User: An arginine on a target loop stands out at this site, meeting both chains of my antibody Fv. The target is a DUF4440 domain-containing protein from Micromonospora.

Target: MIGAGAVACALVHRDKNEAIRHCQAAISKKLRAPSTAEFTDTIVSRGDSGFGTHYYDVAGTVDAQNGFGAMVRGEYTCELTQRPDGQWLVTSTRVL

Starting Fv: VH: EVQLVESGGGLVQPGGSLRLSCAASGFIVSYYKFSWVRQAPGKGLEWVASIDFKDGSTDYADSVKGRFTISADTSKNTAYLQMNSLRAEDTAVYYCARYNGLLGALDLWGQGTLVTVSS VL: DIQMTQSPSSLSASVGDRVTITCRASQDIDIELAWYQQKPGKAPKLLIYSADKLQSGVPSRFSGSGSGTDFTLTISSLQPEDFATYYCQQSYTTSLTFGQGTKVEIK

Structure prediction before any mutation:
């Protein structure tokens, strides 16, 4: 029986991907060469804190060009909130 | 937990030598360059030297070329500044700072270590 | 070497004032400029990088602007904790250079 469980699982997967997309867009804006950014080793976790709000932590590795055109690597993190109406807020970003 | 800790400062006579250490913790050192930046009493910041932990490449300020050597030991997550032929004008607080190439800036600084060159 | 010249060398201002500090490079450095805050007895702290990007954890009253040779740090509403010396620094070359600093005193 394919039903509500499969749909709910697909929606959670989609929401995690959206959290990653919002995070990486926000991280790119903090880089000196945003268009060169390459993201790898992404980890996302989700938490629920009542009343339909979902919290996301995203972390991973980013490579981008420095001021000399060479690719350099660092780590990044984001904290995000998805409101009950589906709106995304990036509440914290860090490039380490 | 992410930090840089300098050590090795002290009093030394003109012409003497001293080695400073910068111990890094809480991050992957090979992602960064490390810089020594000094500040003479009552004066501004002056960049001294940098080393890339990944490939060992170095850069020096003209004021210290031939006298100072920056080096790194990646197994110890530590950068060093060997200072030879010290002069009175080398008297300063020496900071270790991490250069983040993704930002193009020194985004992490140690507390500094004082070097006094005096007769 | 690229020389960085800050203006003014010092200033006094009241809490709530808008403060502007300028930095001029001796050659075009595109946007490769950072601003640091240093309080007496403390290490410098990164405020702004890439001319106009705010470092994580830095209050939004700080902003940067400029490209090429002329750069500005602005504090939109000066607070008591903003008493400090401010430095610009270019990273256009591997021989990093700092401006001479601007001391901001709170009246």
């Amino acid at each position: 029986m394919i039903g509500a469980g499969a749909v709910a699982c697909a929606l959670v997967h989609r929401d995690k991907n959206e959290a990653i997309r919002h995070c990486q867009a926000a991280i790119s804006k903090k880089l000196r060469a945003p268009s060169t950014a390459e993201f790898t080793d992404t980890i996302v976790s989700r938490g629920d804190s009542g009343f339909g709000t979902h919290y996301y932590d995203v972390a991973g590795t980013v490579d981008a060009q420095n001021g000399f055109g060479a690719m350099v690597r660092g780590e990044y993190t984001c904290e995000l909130t998805q409101r009950p109406d589906g709106q995304w807020l990036v509440t914290s970003t860090r490039v380490l | 937990e992410v930090q840089l800790v300098e050590s090795g400062g002290g009093l030394v006579q003109p012409g003497g030598s001293l080695r400073l250490s910068c111990a890094a913790s809480g991050f992957i050192v090979s992602y960064y360059k490390f810089s020594w930046v000094r500040q003479a009493p009552g004066k501004g910041l002056e960049w001294v030297a940098s080393i890339d932990f990944k490939d060992g490449s170095t850069d020096y300020a003209d004021s210290v070329k031939g006298r100072f050597t920056i080096s790194a030991d990646t197994s110890k997550n530590t950068a060093y500044l060997q200072m030879n032929s010290l002069r009175a004008e080398d008297t300063a607080v020496y900071y270790c700072a991490r250069y983040n190439g993704l930002l193009g800036a020194l985004d992490l600084w140690g507390q500094g270590t004082l070097v006094t060159v005096s007769s | 070497d690229i020389q960085m010249t800050q203006s003014p060398s010092s200033l006094s201002a009241s809490v709530g004032d808008r403060v502007t500090i300028t930095c001029r490079a001796s050659q075009d450095i595109d946007i490769e400029l950072a601003w640091y805050q240093q309080k007496p007895g403390k290490a410098p702290k990164l405020l702004i990088y890439s001319a106009d990007k705010l470092q994580s954890g830095v209050p939004s009253r700080f902003s940067g602007s400029g490209s090429g040779t002329d750069f500005t740090l602005t504090i939109s509403s000066l607070q008591p904790e903003d008493f400090a010396t401010y430095y610009c620094q270019q990273s256009y070359t591997t021989s990093l250079t700092f401006g001479q600093g601007t001391k901001v005193e709170i009246k």

How does the Fv engage it?

Model: The structures and binding effects here all come from evaluating computer-modelled interfaces, not from measurement. With each chain numbered sequentially, that arginine is target Arg32. It forms a salt bridge with light-chain Glu32 and a backbone hydrogen bond with heavy-chain Leu102.

User: The first step is heavy-chain Y99F+G104Q with light-chain L96F. Heavy-chain Tyr99 and Gly104, in CDR-H3, graze target Arg32, while light-chain Leu96, in CDR-L3, has no steady contact. Does binding improve over the start?

Model: Yes, predicted binding improves, and this becomes the parent, the design that further substitutions build on. Heavy-chain Phe99 rests against target Phe68, which light-chain Phe96 brushes. Heavy-chain Gln104 lies against target Arg32, Gly67 and Phe68 and hydrogen-bonds to the Gly67 backbone. Fuller coverage of these loops probably helps, though no single substitution can take the credit.

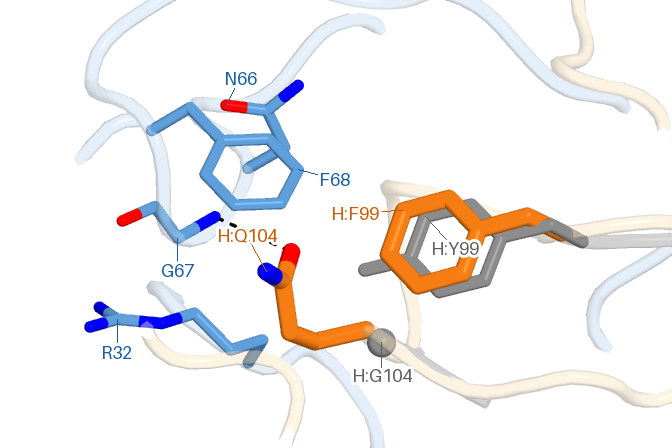
Heavy-chain G104Q and Y99F are shown with old side chains gray, new ones orange, and target Arg32, Asn66, Gly67 and Phe68 blue. Throughout, dashed lines are the polar contacts of just the one model drawn; the description keeps to bonds found in a majority of the models.

User: Heavy-chain Tyr31, in CDR-H1, lies against target Arg73 and Gly74, and light-chain Ser91 grazes target Phe68. What is the effect of heavy-chain Y31F with light-chain S91E?

Model: Negative, and strongly so in the prediction. No reliable pose emerges, so contacts cannot say whether the lost hydroxyl or the added charge matters.

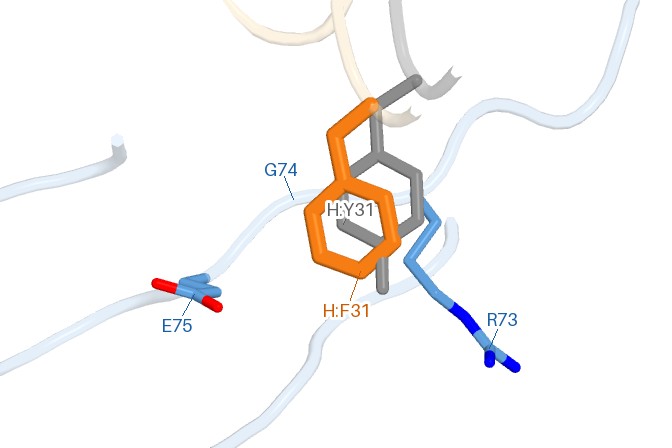
Heavy-chain Y31F is shown with target Arg73, Gly74 and Glu75.

User: Heavy-chain Gln104 contacts target Arg32, Gly67 and Phe68, while light-chain Asp30 and Thr93 skim target Arg32 and Phe68, respectively. Before I order heavy-chain Q104Y with light-chain D30W+T93Y, does it hurt binding?

Model: Yes, predicted binding suffers badly, and the Fv cannot be placed with confidence. Three large aromatics may crowd these target loops.

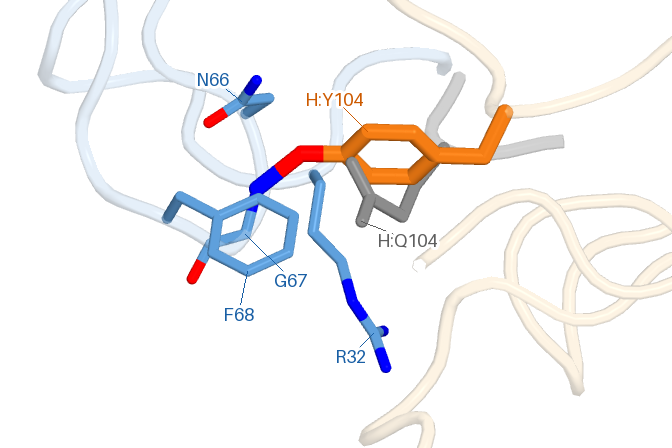
Heavy-chain Q104Y is shown with target Arg32, Asn66, Gly67 and Phe68.

User: Light-chain Gln55, in CDR-L2, makes no steady target contact. Would Q55E help or hurt?

Model: It is predicted to help, and it joins the parent. The glutamate makes no steady contact either, so contacts do not explain the gain. Longer-range attraction to target Lys29 and Lys30 is one possibility.

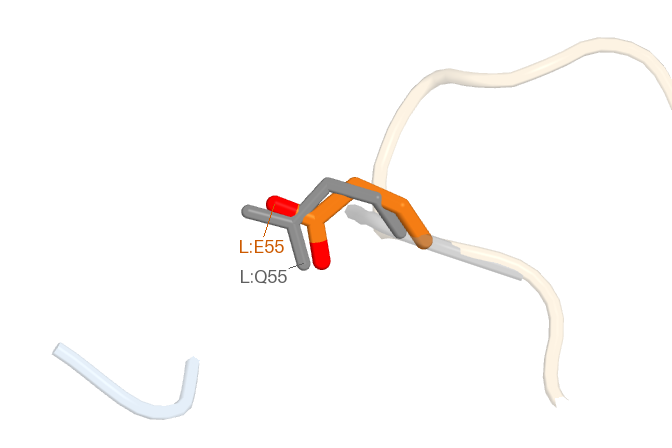
Light-chain Q55E is shown with no target residue close enough to draw.

User: Heavy-chain Ile28 brushes target Glu75, heavy-chain Tyr31 meets target Arg73 and Gly74, and heavy-chain Leu103 rests on target Val95. Is complex formation favoured by heavy-chain I28L+Y31H+L103F?

Model: It is heavily disfavoured in the prediction, with no dependable pose. Reshaping two contacts with the target's strands at once may spoil the fit.

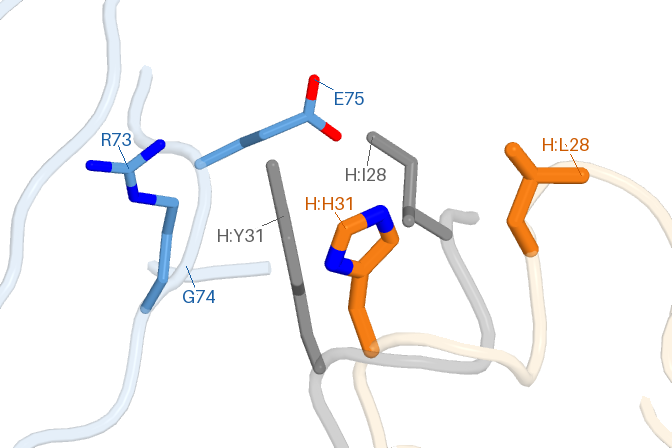
Heavy-chain Y31H and I28L are laid onto the parent's pose beside target Arg73, Gly74 and Glu75.

User: The next step is heavy-chain Y31W+L102I with light-chain S56Q. Besides that tyrosine, it replaces heavy-chain Leu102, nestled among target Leu31, Ala64, Val72, Gly74 and Val95, and light-chain Ser56, hydrogen-bonded to target Lys30 and the Thr93 backbone. Does it improve on the parent?

Model: No, predicted binding declines sharply, and the pose is uncertain. Isoleucine branches closer to the backbone and may fit the leucine's pocket poorly, but the other substitutions could also be responsible.

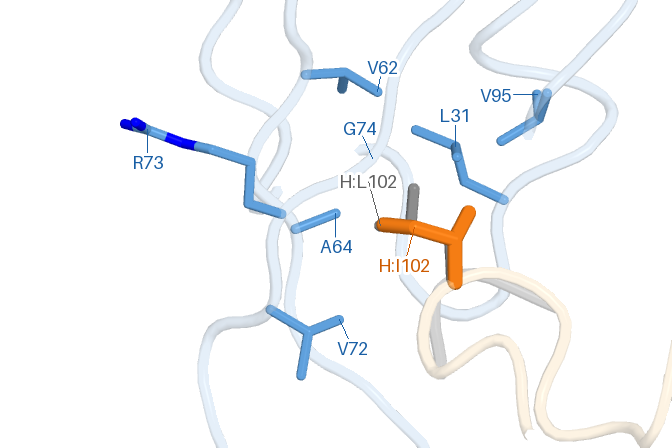
Heavy-chain L102I is shown with target residues including Leu31, Ala64, Val72 and Val95.

User: Light-chain Glu32, in CDR-L1, lies against target Arg32 in a salt bridge, and light-chain Thr94 touches target Phe68. What is the effect of light-chain E32D+T94K?

Model: Positive for predicted binding, so both enter the parent. Light-chain Asp32 keeps the salt bridge, light-chain Lys94 lies against target Phe68, and light-chain Lys53 gains contact with target Lys30. The shorter acid may accommodate the arginine better, or lysine's long hydrocarbon stem may suit the ring.

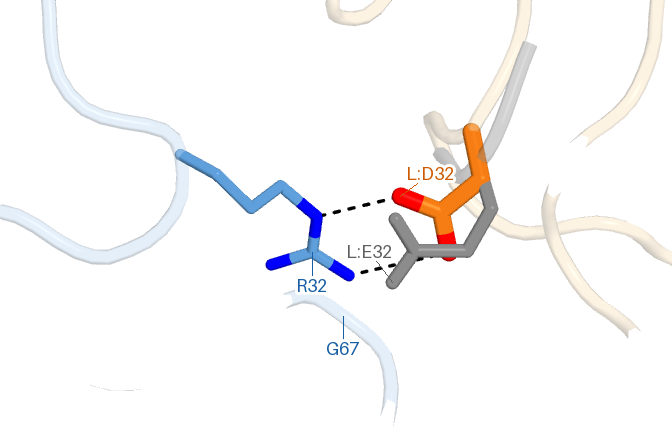
Light-chain E32D is shown with target Arg32 and Gly67.

User: Heavy-chain Tyr31 sits on target Arg73 and Gly74, heavy-chain Arg98 grazes target Leu96, and light-chain Ser50 grazes target Arg32. Before I order heavy-chain Y31W+R98Y with light-chain S50N, does it hurt?

Model: Yes, modelled binding suffers greatly. Light-chain Asn50 reaches target Arg32, but neither new aromatic holds a contact. Heavy-chain Tyr32 loses target Leu96 and heavy-chain Leu103 loses target Val95, suggesting that the heavy chain shifts on the strands.

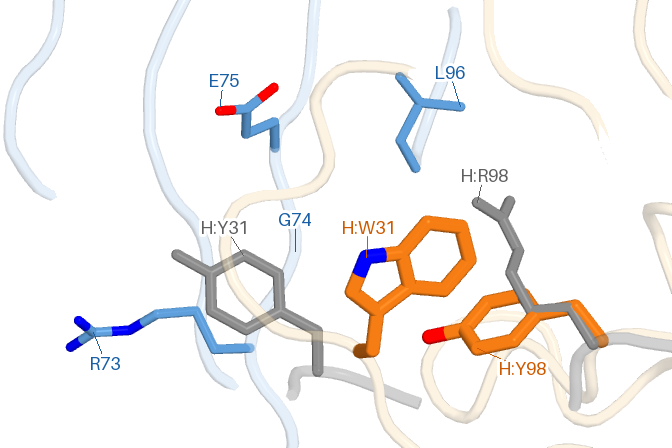
Heavy-chain Y31W and R98Y are shown with target Arg73, Gly74, Glu75 and Leu96.

User: Heavy-chain Gly101 lightly touches target Arg32, Gln65, Asn66, Gly67 and Val72, and light-chain Asp32 pairs with target Arg32. Does heavy-chain G101S with light-chain D32N favour the complex?

Model: The complex is predicted to be strongly disfavoured, with no trustworthy pose. Adding a side chain in close quarters and neutralising a salt-bridge partner could each be costly.

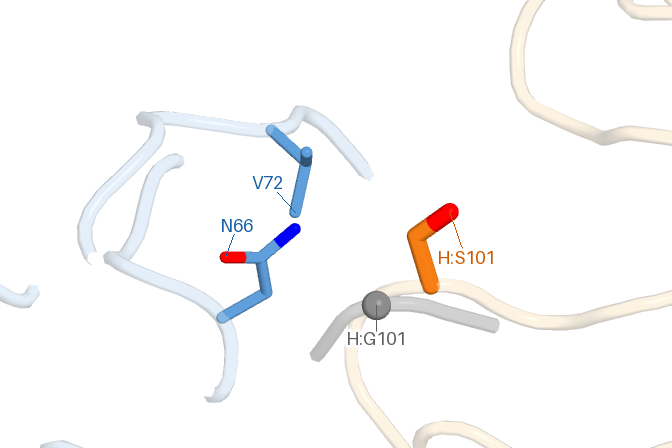
Heavy-chain G101S is shown with target Asn66 and Val72.

User: Heavy-chain G101A with light-chain Y49L changes that glycine and a framework tyrosine, which lies against target Lys30 and hydrogen-bonds to its backbone. Does binding improve?

Model: No, computed binding falls steeply. Heavy-chain Ala101 meets target Val72, but heavy-chain Phe99 and Gln104 lose their packing against target Phe68 and Gly67, respectively. Light-chain Leu49 only skims target Lys30, without the hydrogen bond. Even a methyl may displace CDR-H3, though the tyrosine's loss could matter too.

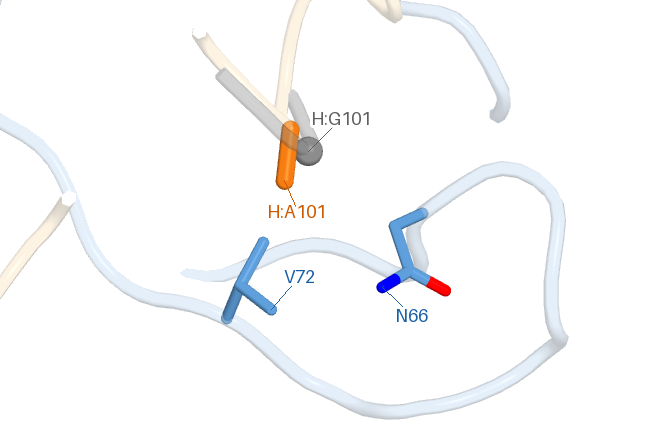
Heavy-chain G101A is shown with target Asn66 and Val72.

User: Heavy-chain Tyr31 contacts target Arg73 and Gly74, heavy-chain Phe99 target Phe68, and light-chain Lys53 target Lys30. What is the effect of heavy-chain Y31Q+F99W with light-chain K53D?

Model: Very negative, by prediction. Three packing residues change together, and without a credible pose the cause stays unresolved.

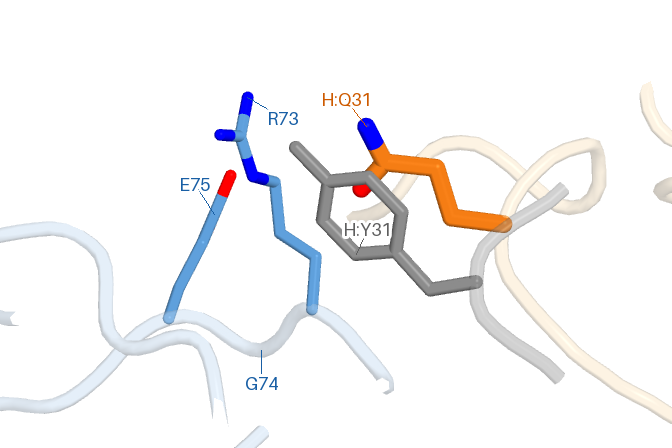
Heavy-chain Y31Q is shown with target Arg73, Gly74 and Glu75.

User: Heavy-chain Y31F+Q104P with light-chain S56V replaces the same tyrosine, the glutamine bonded to target Gly67, and the serine bonded to target Lys30 and Thr93. Before I order it, does it hurt?

Model: Yes, expected binding suffers severely. Heavy-chain Phe31 keeps the tyrosine's contacts and adds target Glu75. Heavy-chain Pro104 touches target Arg32 and light-chain Val56 touches target Arg94, but neither keeps the hydrogen bonds, and heavy-chain Phe99 leaves target Phe68. Those losses plausibly outweigh the new packing.

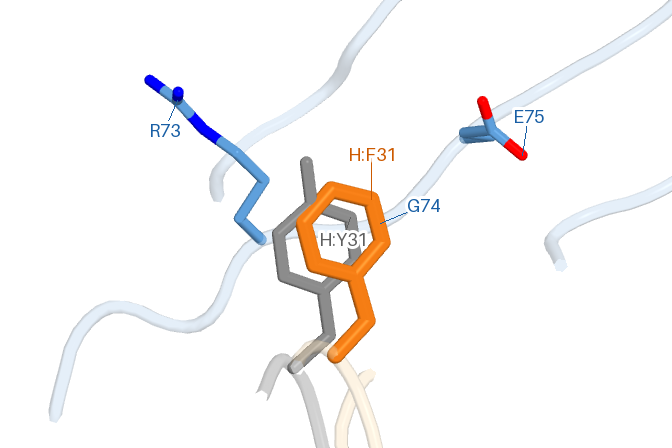
Heavy-chain Y31F is shown beside target Arg73, Gly74 and Glu75.

User: Heavy-chain Gly101 skims the target loop around Asn66, light-chain Tyr49 holds target Lys30, and light-chain Ser50 brushes target Arg32. Would heavy-chain G101D with light-chain Y49L+S50R help or hurt?

Model: It is predicted to hurt greatly, leaving no reliable pose. Crowding by the aspartate, loss of the tyrosine's hydrogen bond and repulsion between arginines are all candidates.

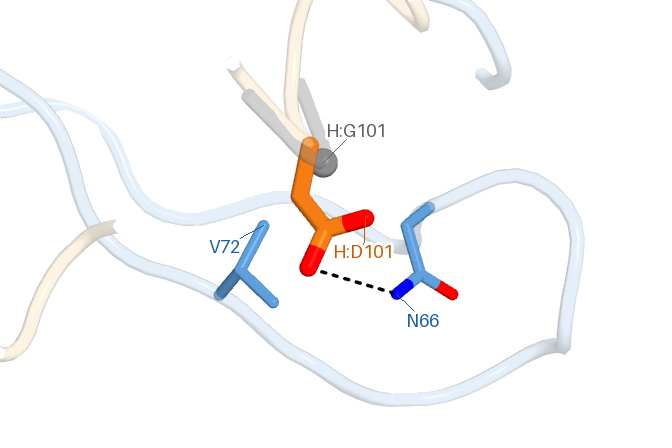
Heavy-chain G101D is shown with target Asn66 and Val72.

User: Light-chain Lys94 rests on target Phe68. Is complex formation favoured or disfavoured by K94R?

Model: Neither; predicted binding is about the same, and the parent keeps lysine. Arginine meets the same ring, suggesting that either long, positive side chain serves.

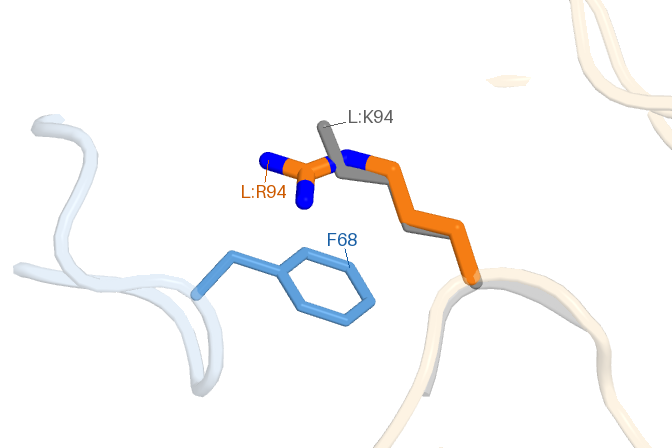
Light-chain K94R is shown with target Phe68.

User: Heavy-chain Leu102 fills the pocket around target Leu31, Ala64 and Val95, its backbone bonded to that of target Arg32. Does L102Y alone improve binding?

Model: No, predicted binding declines drastically, and no convincing pose remains. Tyrosine is probably too large and rigid for this hydrophobic pocket.

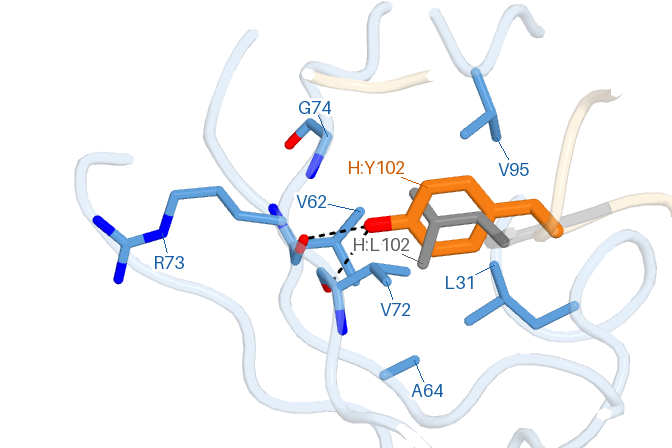
Heavy-chain L102Y is shown with target residues including Leu31, Ala64, Val72 and Val95.

User: Heavy-chain F99L+L102I with light-chain S56N alters that leucine, the phenylalanine on target Phe68, and the serine bonded to target Lys30 and Thr93. What is the effect?

Model: Strongly negative in the model. Heavy-chain Ile102 touches target Val72, Arg73 and Val95 but lacks the leucine's backbone bond and its contacts with target Leu31, Ala64 and Gly74. Heavy-chain Leu99 holds no contact, and light-chain Asn56 trades the hydrogen bonds for packing against target Arg94. CDR-H3 seems less well seated, though the blame cannot be divided.

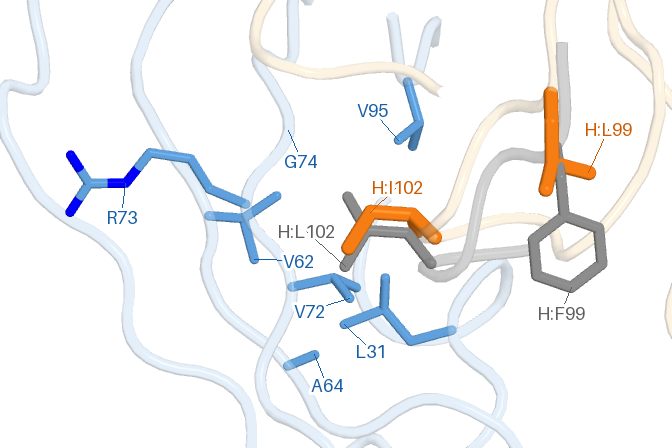
Heavy-chain L102I and F99L are shown with target residues including Leu31, Val72, Arg73 and Val95.

User: Heavy-chain Gly101 makes only glancing contacts, including target Asn66 and Val72. Before I order G101N alone, does it hurt?

Model: Yes, predicted binding suffers heavily. The asparagine presses against target Val72, while heavy-chain Leu102 loses its backbone bond to target Arg32. Heavy-chain Phe99 and Gln104 also lose their packing against target Phe68 and Arg32, respectively. Glycine's small size or backbone freedom probably lets the loop settle, which fits every replacement tried here.

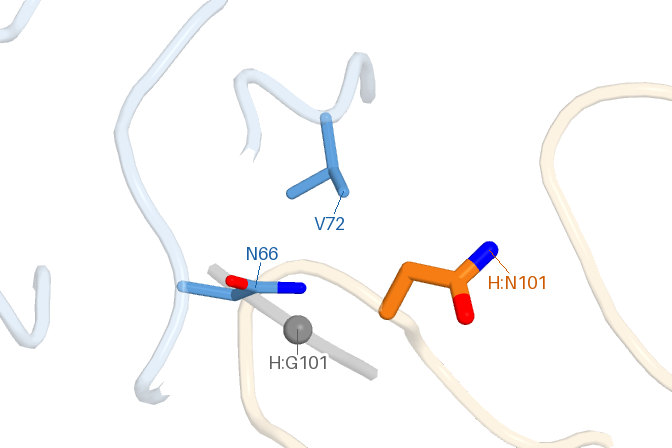
Heavy-chain G101N is shown with target Asn66 and Val72.

User: Heavy-chain Phe53, in CDR-H2, has no steady contact, and light-chain Lys94 meets target Phe68. Would heavy-chain F53M with light-chain K94R help or hurt?

Model: Neither, really; predicted binding is on a par, so the parent stays. The methionine makes no steady contact and the arginine keeps target Phe68, which likely leaves the interface much as it is.

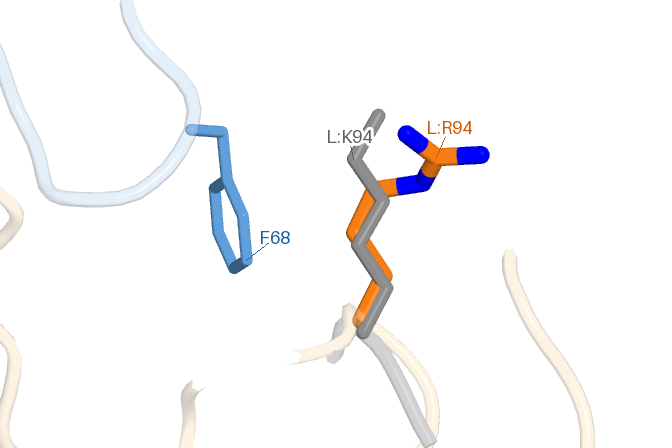
Light-chain K94R is shown beside target Phe68.

User: Which design is best overall?

Model: The one carrying heavy-chain Y99F+G104Q and light-chain E32D+Q55E+T94K+L96F. Its predicted binding is far better than the start's, and its interface is modelled with confidence.

Final Fv: VH: EVQLVESGGGLVQPGGSLRLSCAASGFIVSYYKFSWVRQAPGKGLEWVASIDFKDGSTDYADSVKGRFTISADTSKNTAYLQMNSLRAEDTAVYYCARFNGLLQALDLWGQGTLVTVSS VL: DIQMTQSPSSLSASVGDRVTITCRASQDIDIDLAWYQQKPGKAPKLLIYSADKLESGVPSRFSGSGSGTDFTLTISSLQPEDFATYYCQQSYTKSFTFGQGTKVEIK

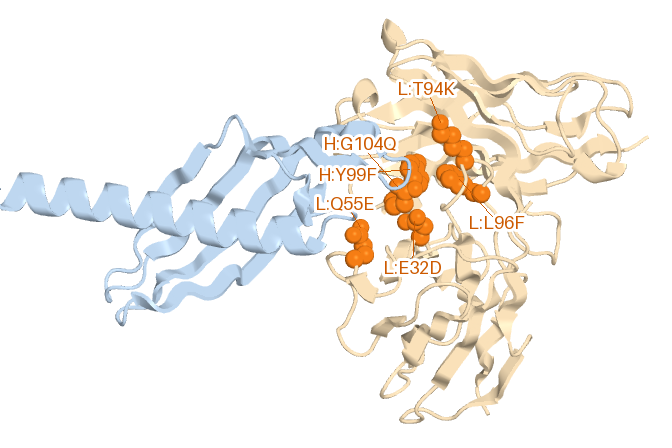
The whole final complex shows the target in pale blue and the Fv in pale orange, with side chains that differ from the start as orange spheres.

User: What does this target want from a binder?

Model: The predictions favour a CDR-H3 with heavy-chain Gly101 followed by Leu102, which fills the hydrophobic pocket and bonds to the backbone of target Arg32. Single substitutions support both choices.

The other contacts rest mostly on combined substitutions and the final model. Target Arg32 takes salt bridges from light-chain Asp30 and Asp32, with packing from light-chain Ile31 and heavy-chain Gln104. Target Phe68 takes the aromatic heavy-chain Phe99 and lysine or arginine at light-chain position 94. Light-chain Tyr49, Lys53 and Ser56 hold target Lys30, and an acid is favoured at light-chain position 55 despite making no steady contact. Heavy-chain Tyr31, Tyr32 and Leu103 cover the strands, while heavy-chain Asn100 bonds to the backbone of target Leu96.

The predictions argue against a side chain at heavy-chain position 101, a bulky ring at heavy-chain position 102 and, less certainly, giving up the hydrogen bonds of heavy-chain Gln104 or light-chain Tyr49 and Ser56. They also lean towards keeping heavy-chain Tyr31: every variant replacing it fares far worse, although none changes it alone.